# Mutations in a nanobody against SepF

Target, cell division protein SepF: MAPLLKKKNPEGDRGKERPERKFIDLADFKLPDVPDVERKHLKVAEIQRFEDLMRISDFVYNGDILILDCTPVAGDELQMRRIIQEVRTIGKDVDGDVAGITKNLIAITPRGMAIDRNRIRGSF

Starting nanobody, numbered sequentially along the chain: QVQLQESGGGLVQPGGSLRLSCAASGSGFSEYRLGWYRQPPGKQREWVATINTEGNTYYADSVKGRFAISRDNAKNTVYLQMNDLKPEDTAVYYCNALNGRDDSWGQGTQVTVSS

Here is the predicted structure of the unmutated complex.
């Protein structure tokens, strides 16, 4: 049905520059559209200051998974502490889970999804 | 920075309705994310509803379909319409206003749902 993976931005990229941490879109091809099926998403959001949470948190209240990249603000201890406190509040509000994935990445999951703190190692 | 005052609480029978209001004084009301929280007797405070600066609304599962949050920026007021009230909705209800600098709370208004 759908063609194999196709880049999202062949000739339409208009010089879309990317921070080096941009995603590689592995699903860059059209799939059949299933109309009216509301998807929940995993959102990856970069936060540069506390105020960014005002809009980013909407995704969690809407039931999405959020991966928050705090790298731009990691050197500001006061803002970082405030962000972590608010993220914990948002997680509690939705009866979800909150955990650090790596130093600067925080995961927030909605109700019904827990973050397993037992790290699965790559060399079994 | 805003100051918040809740009103509209009271005693109501199961199945009844109440409308809570939270009046804000101070500047910048339209820039706040507004929310309602509640603290049932002997329990921790829990989230009820949020309305963002664009008017999008979100609800805790326990109140979806029964409660409606709204805001009137011209009157600096956020509302919580509570319908089909149940005994488990008994709590002190607090409004909250959050922006980049300010995390303000009201004093709370008691809602009691009892026969």
């Amino acid at each position: 049905m759908a063609p194999l993976l196709k880049k999202k931005n062949p000739e339409g990229d208009r010089g879309k520059e990317r921070p080096e941490r941009k995603f590689i879109d592995l699903a860059d091809f059209k799939l059949p559209d299933v109309p009216d099926v509301e998807r929940k998403h995993l959102k990856v959001a970069e936060i540069q200051r506390f105020e960014d949470l005002m809009r980013i948190s909407d995704f969690v209240y809407n039931g999405d998974i959020l991966i928050l990249d705090c790298t731009p603000v990691a050197g500001d201890e006061l803002q970082m502490r405030r962000i972590i406190q608010e993220v914990r509040t948002i997680g509690k509000d939705v009866d979800g889970d909150v955990a650090g994935i790596t130093k600067n990445l925080i995961a927030i999951t909605p109700r019904g999804m827990a973050i397993d703190r037992n790290r699965i190692r790559g060399s079994f | 920075q805003v100051q918040l005052q809740e009103s509209g609480g009271g005693l109501v029978q199961p199945g009844g309705s109440l409308r809570l209001s939270c009046a804000a004084s101070g500047s910048g009301f339209s820039e706040y994310r507004l929310g309602w929280y509640r603290q049932p007797p002997g329990k921790q405070r829990e989230w009820v509803a949020t309305i963002n600066t664009e008017g999008n609304t979100y609800y805790a599962d326990s109140v979806k379909g029964r409660f409606a949050i709204s805001r009137d920026n011209a009157k600096n007021t956020v509302y919580l319409q509570m319908n089909d009230l149940k005994p488990e909705d008994t709590a002190v209800y607090y409004c909250n206003a959050l922006n980049g600098r300010d995390d303000s709370w009201g004093q709370g208004t008691q809602v009691t749902v009892s026969s």

All structures and changes in binding described here were computed, not measured.

## Arginine 33 to tyrosine

With this mutation, the binder was predicted to bind far less strongly. Arg33, in CDR1, had hydrogen-bonded to target Ser57 and formed a salt bridge with target Glu86. The candidate could not be placed reliably, perhaps because a neutral ring cannot replace arginine's long, charged side chain.

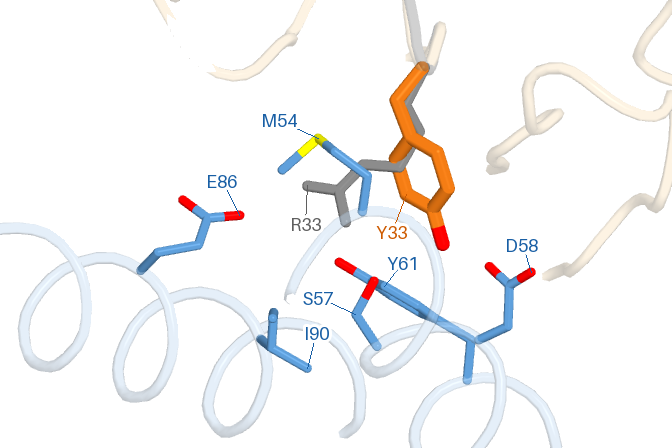
Arginine 33 (gray) to tyrosine (orange), overlaid on the earlier pose, with target residues including Ser57 and Glu86 in blue. In every panel, a dashed line is a polar contact in that particular model; the description keeps to bonds found in a majority of the models.

## Glycine 100 to leucine, aspartate 102 to glutamate

According to the prediction, these CDR3 mutations made the binder much worse at holding SepF. The Gly100 backbone had hydrogen-bonded to target Arg82, which binder Asp102 only grazed. No dependable complex emerged to show which mutation mattered.

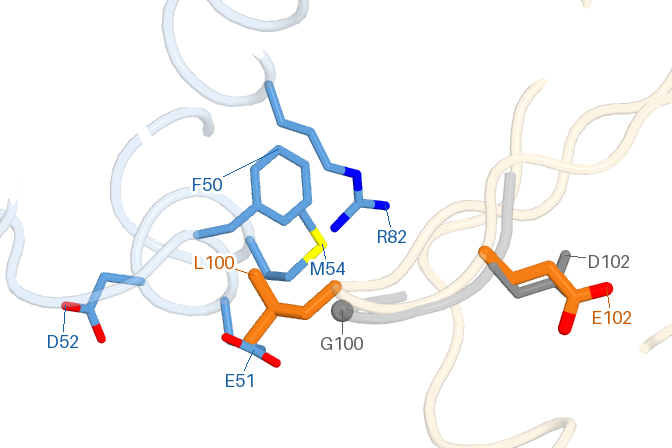
Glycine 100 to leucine and aspartate 102 to glutamate, overlaid near target Phe50 and Arg82.

## Tyrosine 32 to phenylalanine, glycine 100 to leucine

Applied to the working design, this pair disfavored predicted binding. Neither ring at CDR1 position 32 contacted SepF consistently. Leu100 kept the backbone bond and rested against target Phe50 and Arg82, but framework Gln44 lost its hydrogen bond to target Lys92.

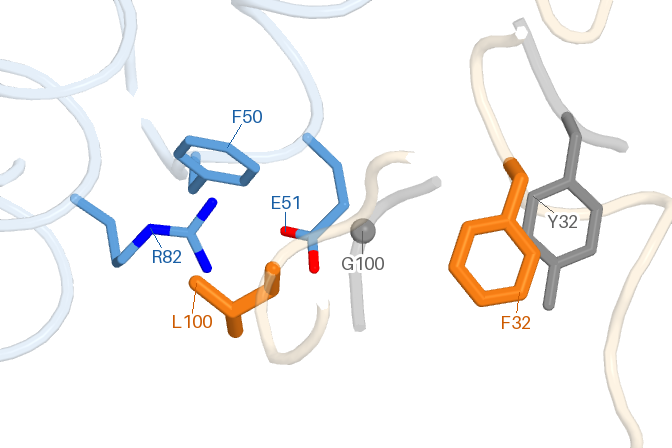
Tyrosine 32 to phenylalanine and glycine 100 to leucine, with target Phe50 and Arg82.

## Arginine 33 to tyrosine, tyrosine 58 to phenylalanine

After these mutations, computed affinity was far lower. Tyr58, in CDR2, had lain against target Asp58, Tyr61 and Asn62. The new placement was uncertain, and since Tyr33 alone caused a similar setback, the importance of the Tyr58 hydroxyl remained unknown.

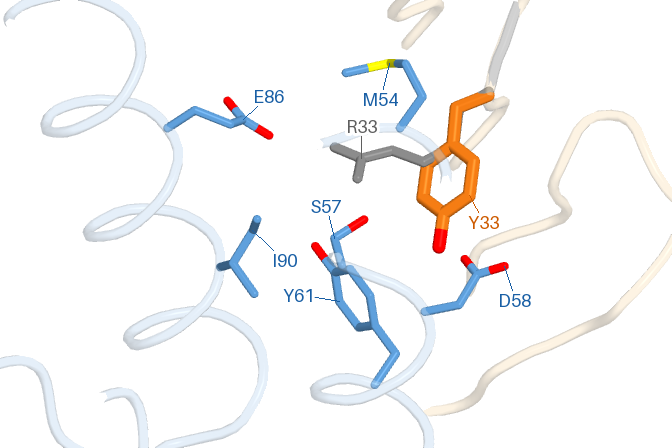
Arginine 33 to tyrosine, overlaid near target Ser57 and Glu86.

## Tyrosine 58 to glutamate

This mutation was predicted to disfavor complex formation strongly, and no clear binding mode appeared. Glutamate removed the ring that had met target Tyr61 and may also have repelled target Asp58.

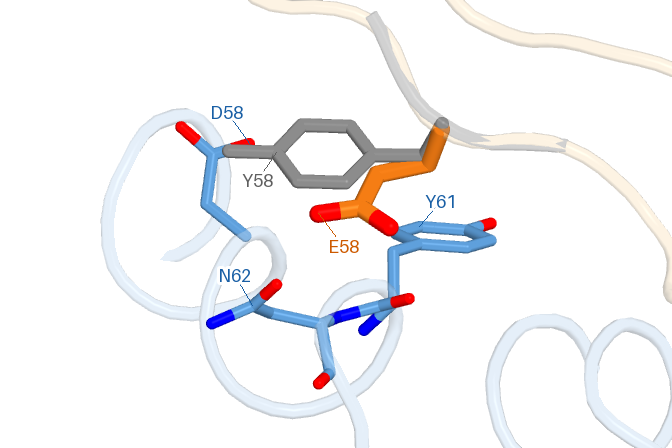
Tyrosine 58 to glutamate, overlaid near target Asp58, Tyr61 and Asn62.

## Arginine 33 to tyrosine, arginine 101 to lysine

Modelled engagement of the target waned sharply, leaving no trustworthy pose. Arg101, in CDR3, had only brushed target Arg82, and lysine preserved its charge, so losing Arg33 was the likelier cause.

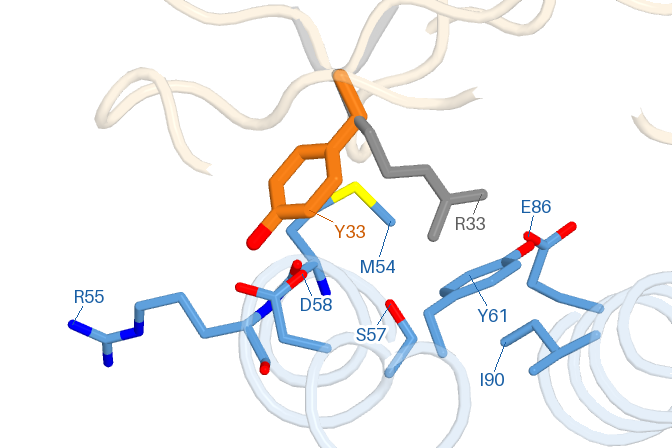
Arginine 33 to tyrosine, overlaid near target Ser57, Asp58 and Glu86.

## Leucine 98 to isoleucine, arginine 101 to methionine

So mutated, the binder was expected to bind much less strongly. Leu98, in CDR3, had sat against target Met54. Branching closer to the backbone may have spoiled that fit, but binder position 101 also lost its charge, and the uncertain model could not separate the two.

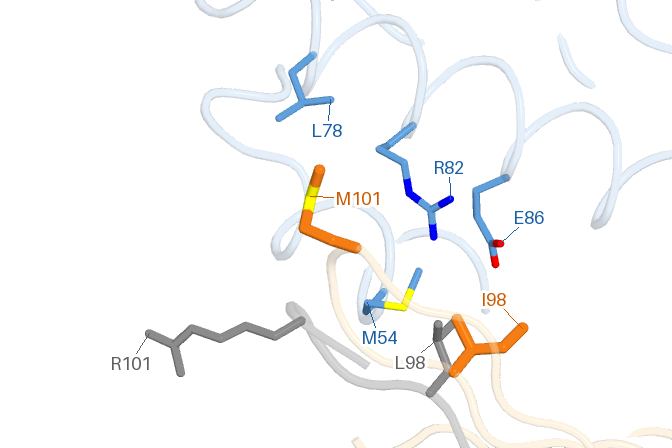
Leucine 98 to isoleucine and arginine 101 to methionine, with target Met54 and Arg82.

## Leucine 98 to phenylalanine, glycine 100 to arginine

In the prediction, this pair left the binder far worse at holding SepF, with no settled placement. Both mutations added bulk to CDR3, and Arg100 brought positive charge to a position beside target Arg82, possibly causing repulsion.

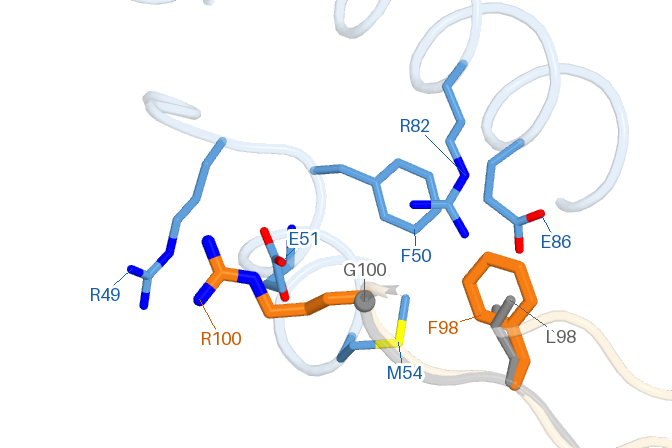
Leucine 98 to phenylalanine and glycine 100 to arginine, overlaid near target Phe50, Met54 and Arg82.

## Tyrosine 58 to aspartate

In the working design, this mutation heavily disfavored computed binding and gave no credible complex. Like glutamate, aspartate probably sacrificed the ring's packing while putting an acid beside target Asp58.

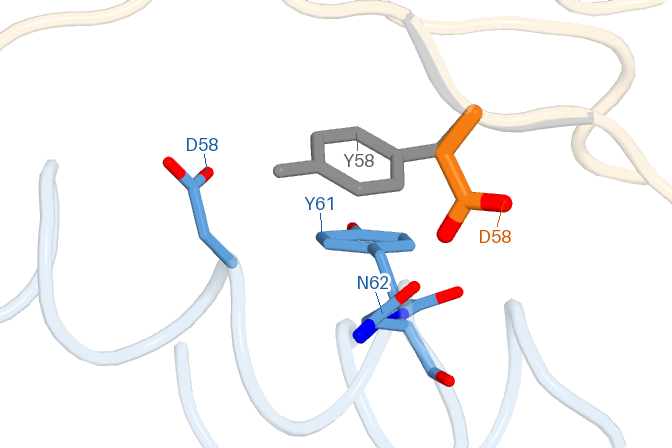
Tyrosine 58 to aspartate, overlaid near target Asp58, Tyr61 and Asn62.

## Tyrosine 58 to glutamine, arginine 101 to aspartate

Predicted affinity was much lower after these mutations, and the pose was unresolved. Glutamine is neutral, hinting that losing the ring was itself costly, although the charge reversal at binder position 101 could have contributed.

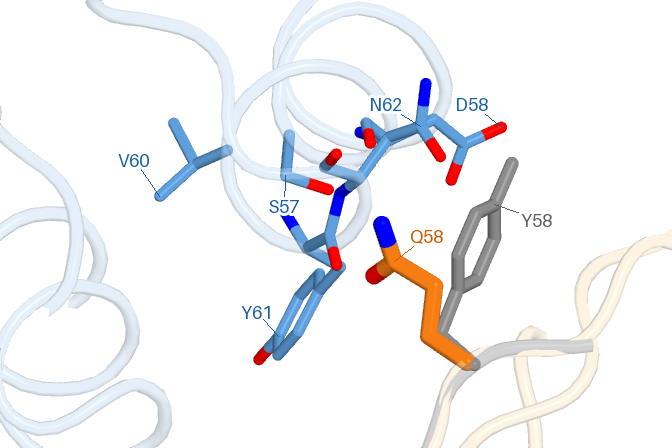
Tyrosine 58 to glutamine, overlaid near target Asp58, Tyr61 and Asn62.

## Glycine 100 to leucine

Alone, this mutation likely disfavored complex formation, according to the model. Leu100 kept the backbone bond and added packing against target Phe50, Gln79 and Arg82. However, binder Gln44 lost its bond to target Lys92, and binder Asn52 its packing against target Asp58. Accommodating leucine may have shifted the binder at a cost that outweighed the gains.

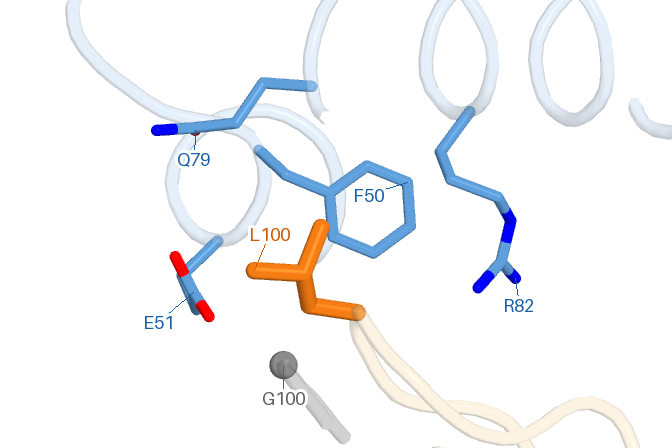
Glycine 100 to leucine, with target Phe50, Gln79 and Arg82.

## Arginine 101 to lysine

Predicted engagement persisted essentially unchanged. Lysine, like arginine, only skimmed target Arg82, consistent with a peripheral position. The starting sequence remained the working design.

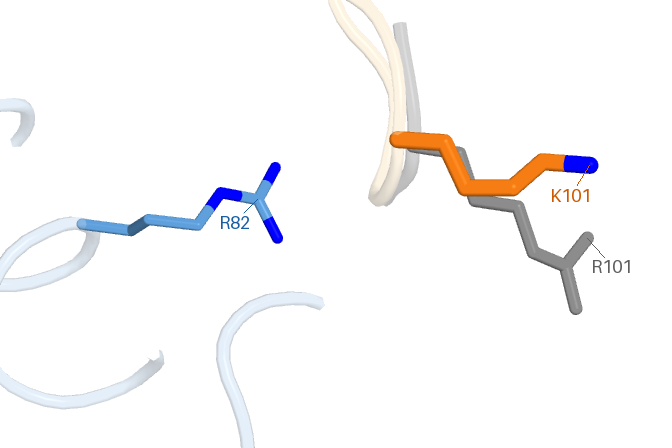
Arginine 101 to lysine, with target Arg82.

## Leucine 98 to phenylalanine

With this mutation alone, the binder was predicted to bind more strongly, and the candidate became the working design. Phe98 kept the contact with target Met54 and also reached target Phe50, suggesting that the ring covered this hydrophobic patch better. Elsewhere, binder Asp61 gained a salt bridge with target Arg111, and binder Asp103 no longer sat close to the like-charged target Glu86. The result pointed to Arg100 as the liability in the earlier pairing.

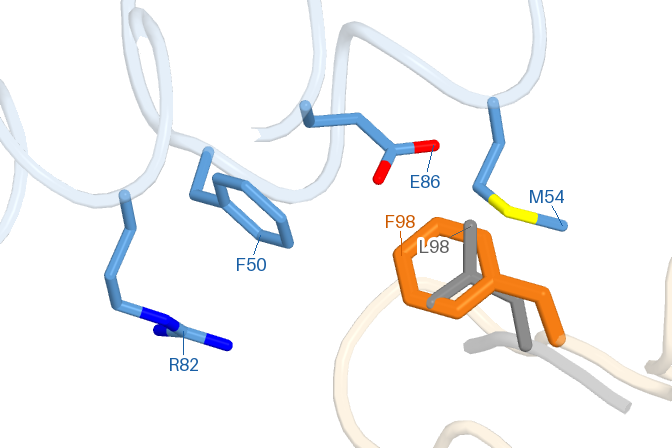
Leucine 98 to phenylalanine, with target Phe50 and Met54.

## Glycine 100 to leucine, alongside Phe98

By the prediction, this mutation made the new working design much worse at holding SepF. Gly100 had lightly touched target Phe50, Glu51, Met54 and Arg82. The candidate had no reliable pose, so crowding between Leu100 and Phe98 near target Phe50 was only a possible explanation.

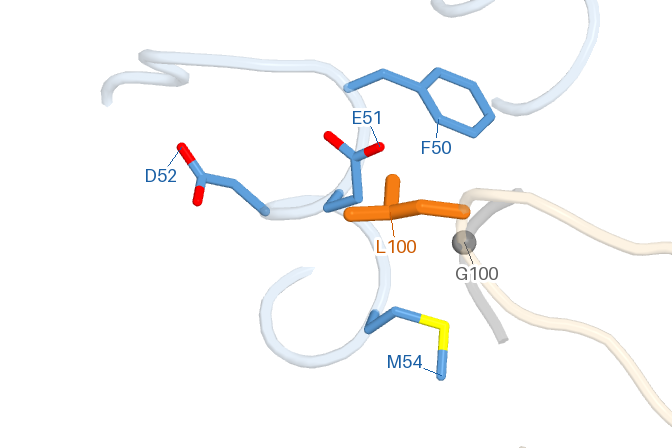
Glycine 100 to leucine, overlaid near target Phe50, Glu51 and Met54.

## Tyrosine 58 to leucine, asparagine 99 to glutamine

Applied together, these mutations strongly disfavored modelled binding and left the placement in doubt. Asn99, in CDR3, had scarcely met target Met54. Leucine may have been a poor substitute for the flat Tyr58 ring against target Asp58, Tyr61 and Asn62, though neither mutation was tested alone.

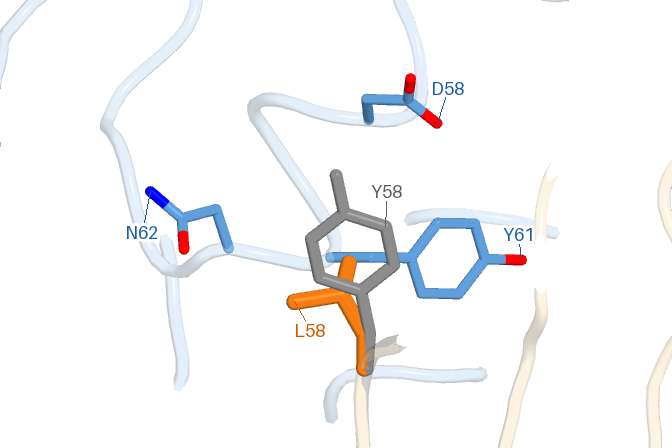
Tyrosine 58 to leucine, overlaid near target Asp58, Tyr61 and Asn62.

## Threonine 50 to leucine, phenylalanine 98 to tyrosine

After this pair, predicted affinity was higher, and both mutations entered the working design. In CDR2, Thr50 had hardly reached target Tyr61, whereas the longer, nonpolar Leu50 packed against it. Tyr98 leaned on target Glu86 instead of target Phe50 and Met54. The gain came despite binder Asn52 losing its packing against target Asp58, and binder Asp61 its salt bridge with target Arg111.

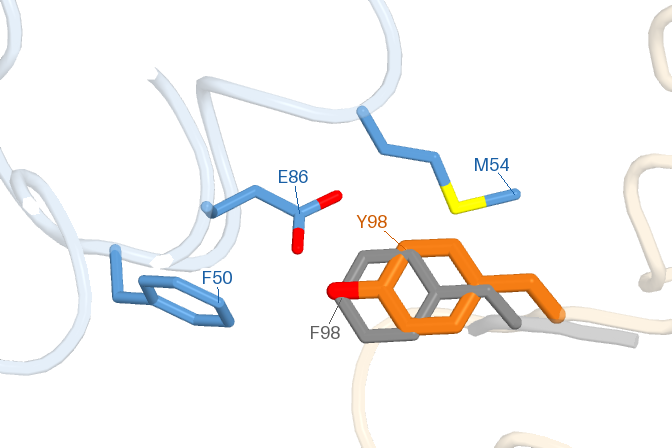
Phenylalanine 98 to tyrosine, with target Phe50, Met54 and Glu86.

## Leucine 50 to threonine

This reversion was computed to disfavor complex formation greatly, so Leu50 stayed. Threonine again made only glancing contact with target Tyr61, and renewed packing of binder Asn52 against target Asp58 did not compensate. This isolated Leu50 as important alongside Tyr98, probably because it filled space against the target's ring.

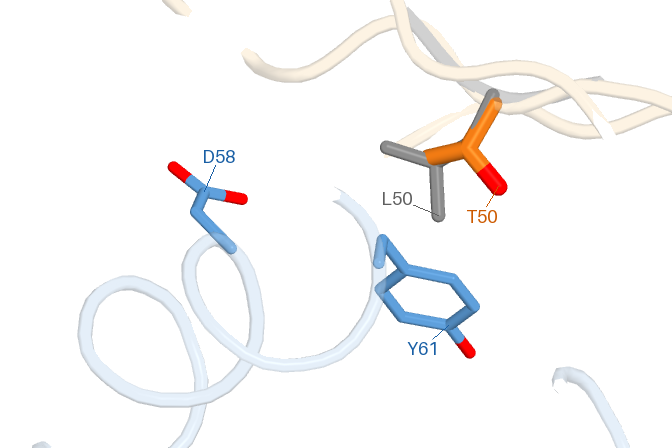
Leucine 50 to threonine, with target Asp58 and Tyr61.

## Asparagine 99 to proline

Predicted engagement by this candidate waned, and Asn99 was kept. Pro99 sat against target Met54, while binder Arg33 gained a hydrogen bond to that residue's backbone and a salt bridge with target Asp58. These added contacts did not explain the decline; proline may have constrained CDR3 unfavorably.

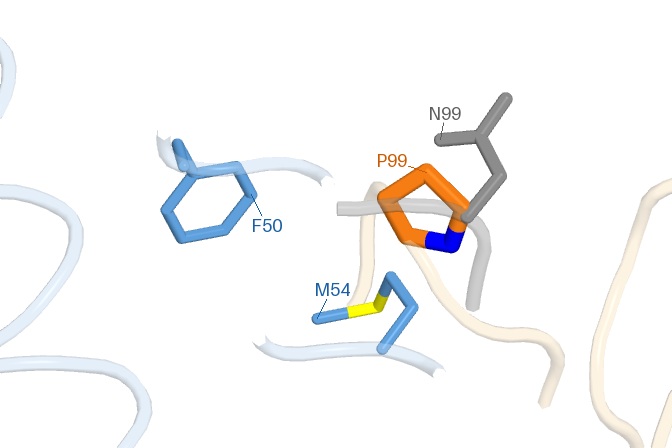
Asparagine 99 to proline, with the old binder overlaid on the new pose near target Phe50 and Met54.

## The final design

The best design overall carried threonine 50 to leucine and leucine 98 to tyrosine: QVQLQESGGGLVQPGGSLRLSCAASGSGFSEYRLGWYRQPPGKQREWVALINTEGNTYYADSVKGRFAISRDNAKNTVYLQMNDLKPEDTAVYYCNAYNGRDDSWGQGTQVTVSS

It was predicted to bind far better than the starting nanobody, with moderate confidence in the modelled interface.

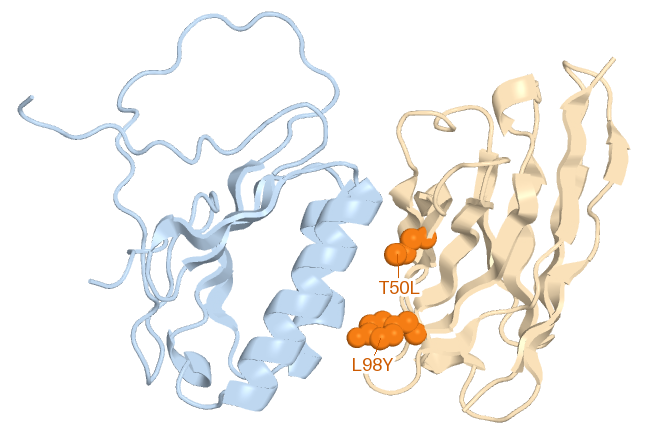
The final complex, with SepF in pale blue, the binder in pale orange and its Leu50 and Tyr98 side chains as orange spheres.

## What SepF wants from a binder

The predictions favored aromatic and nonpolar side chains around target Tyr61, supplied by binder Trp47, Leu50 and Tyr58. At binder position 98, phenylalanine improved on leucine, while tyrosine was favored only in combination with Leu50.

Polar contacts completed the final interface. Binder Arg33, Tyr37, Gln44 and Asn52 hydrogen-bonded to target Ser57, Asp93, Lys92 and Asp58, respectively, and binder Glu54 formed a salt bridge with target Arg55. Of these binder positions, only 33 was varied.

The predictions favored keeping binder Arg33, Tyr58 and Gly100, and avoiding tyrosine at 33, acids at 58, proline at 99 and bulky residues at 100. Extra CDR3 contacts were not enough in themselves, since Leu100 and Pro99 both added packing yet lowered predicted binding.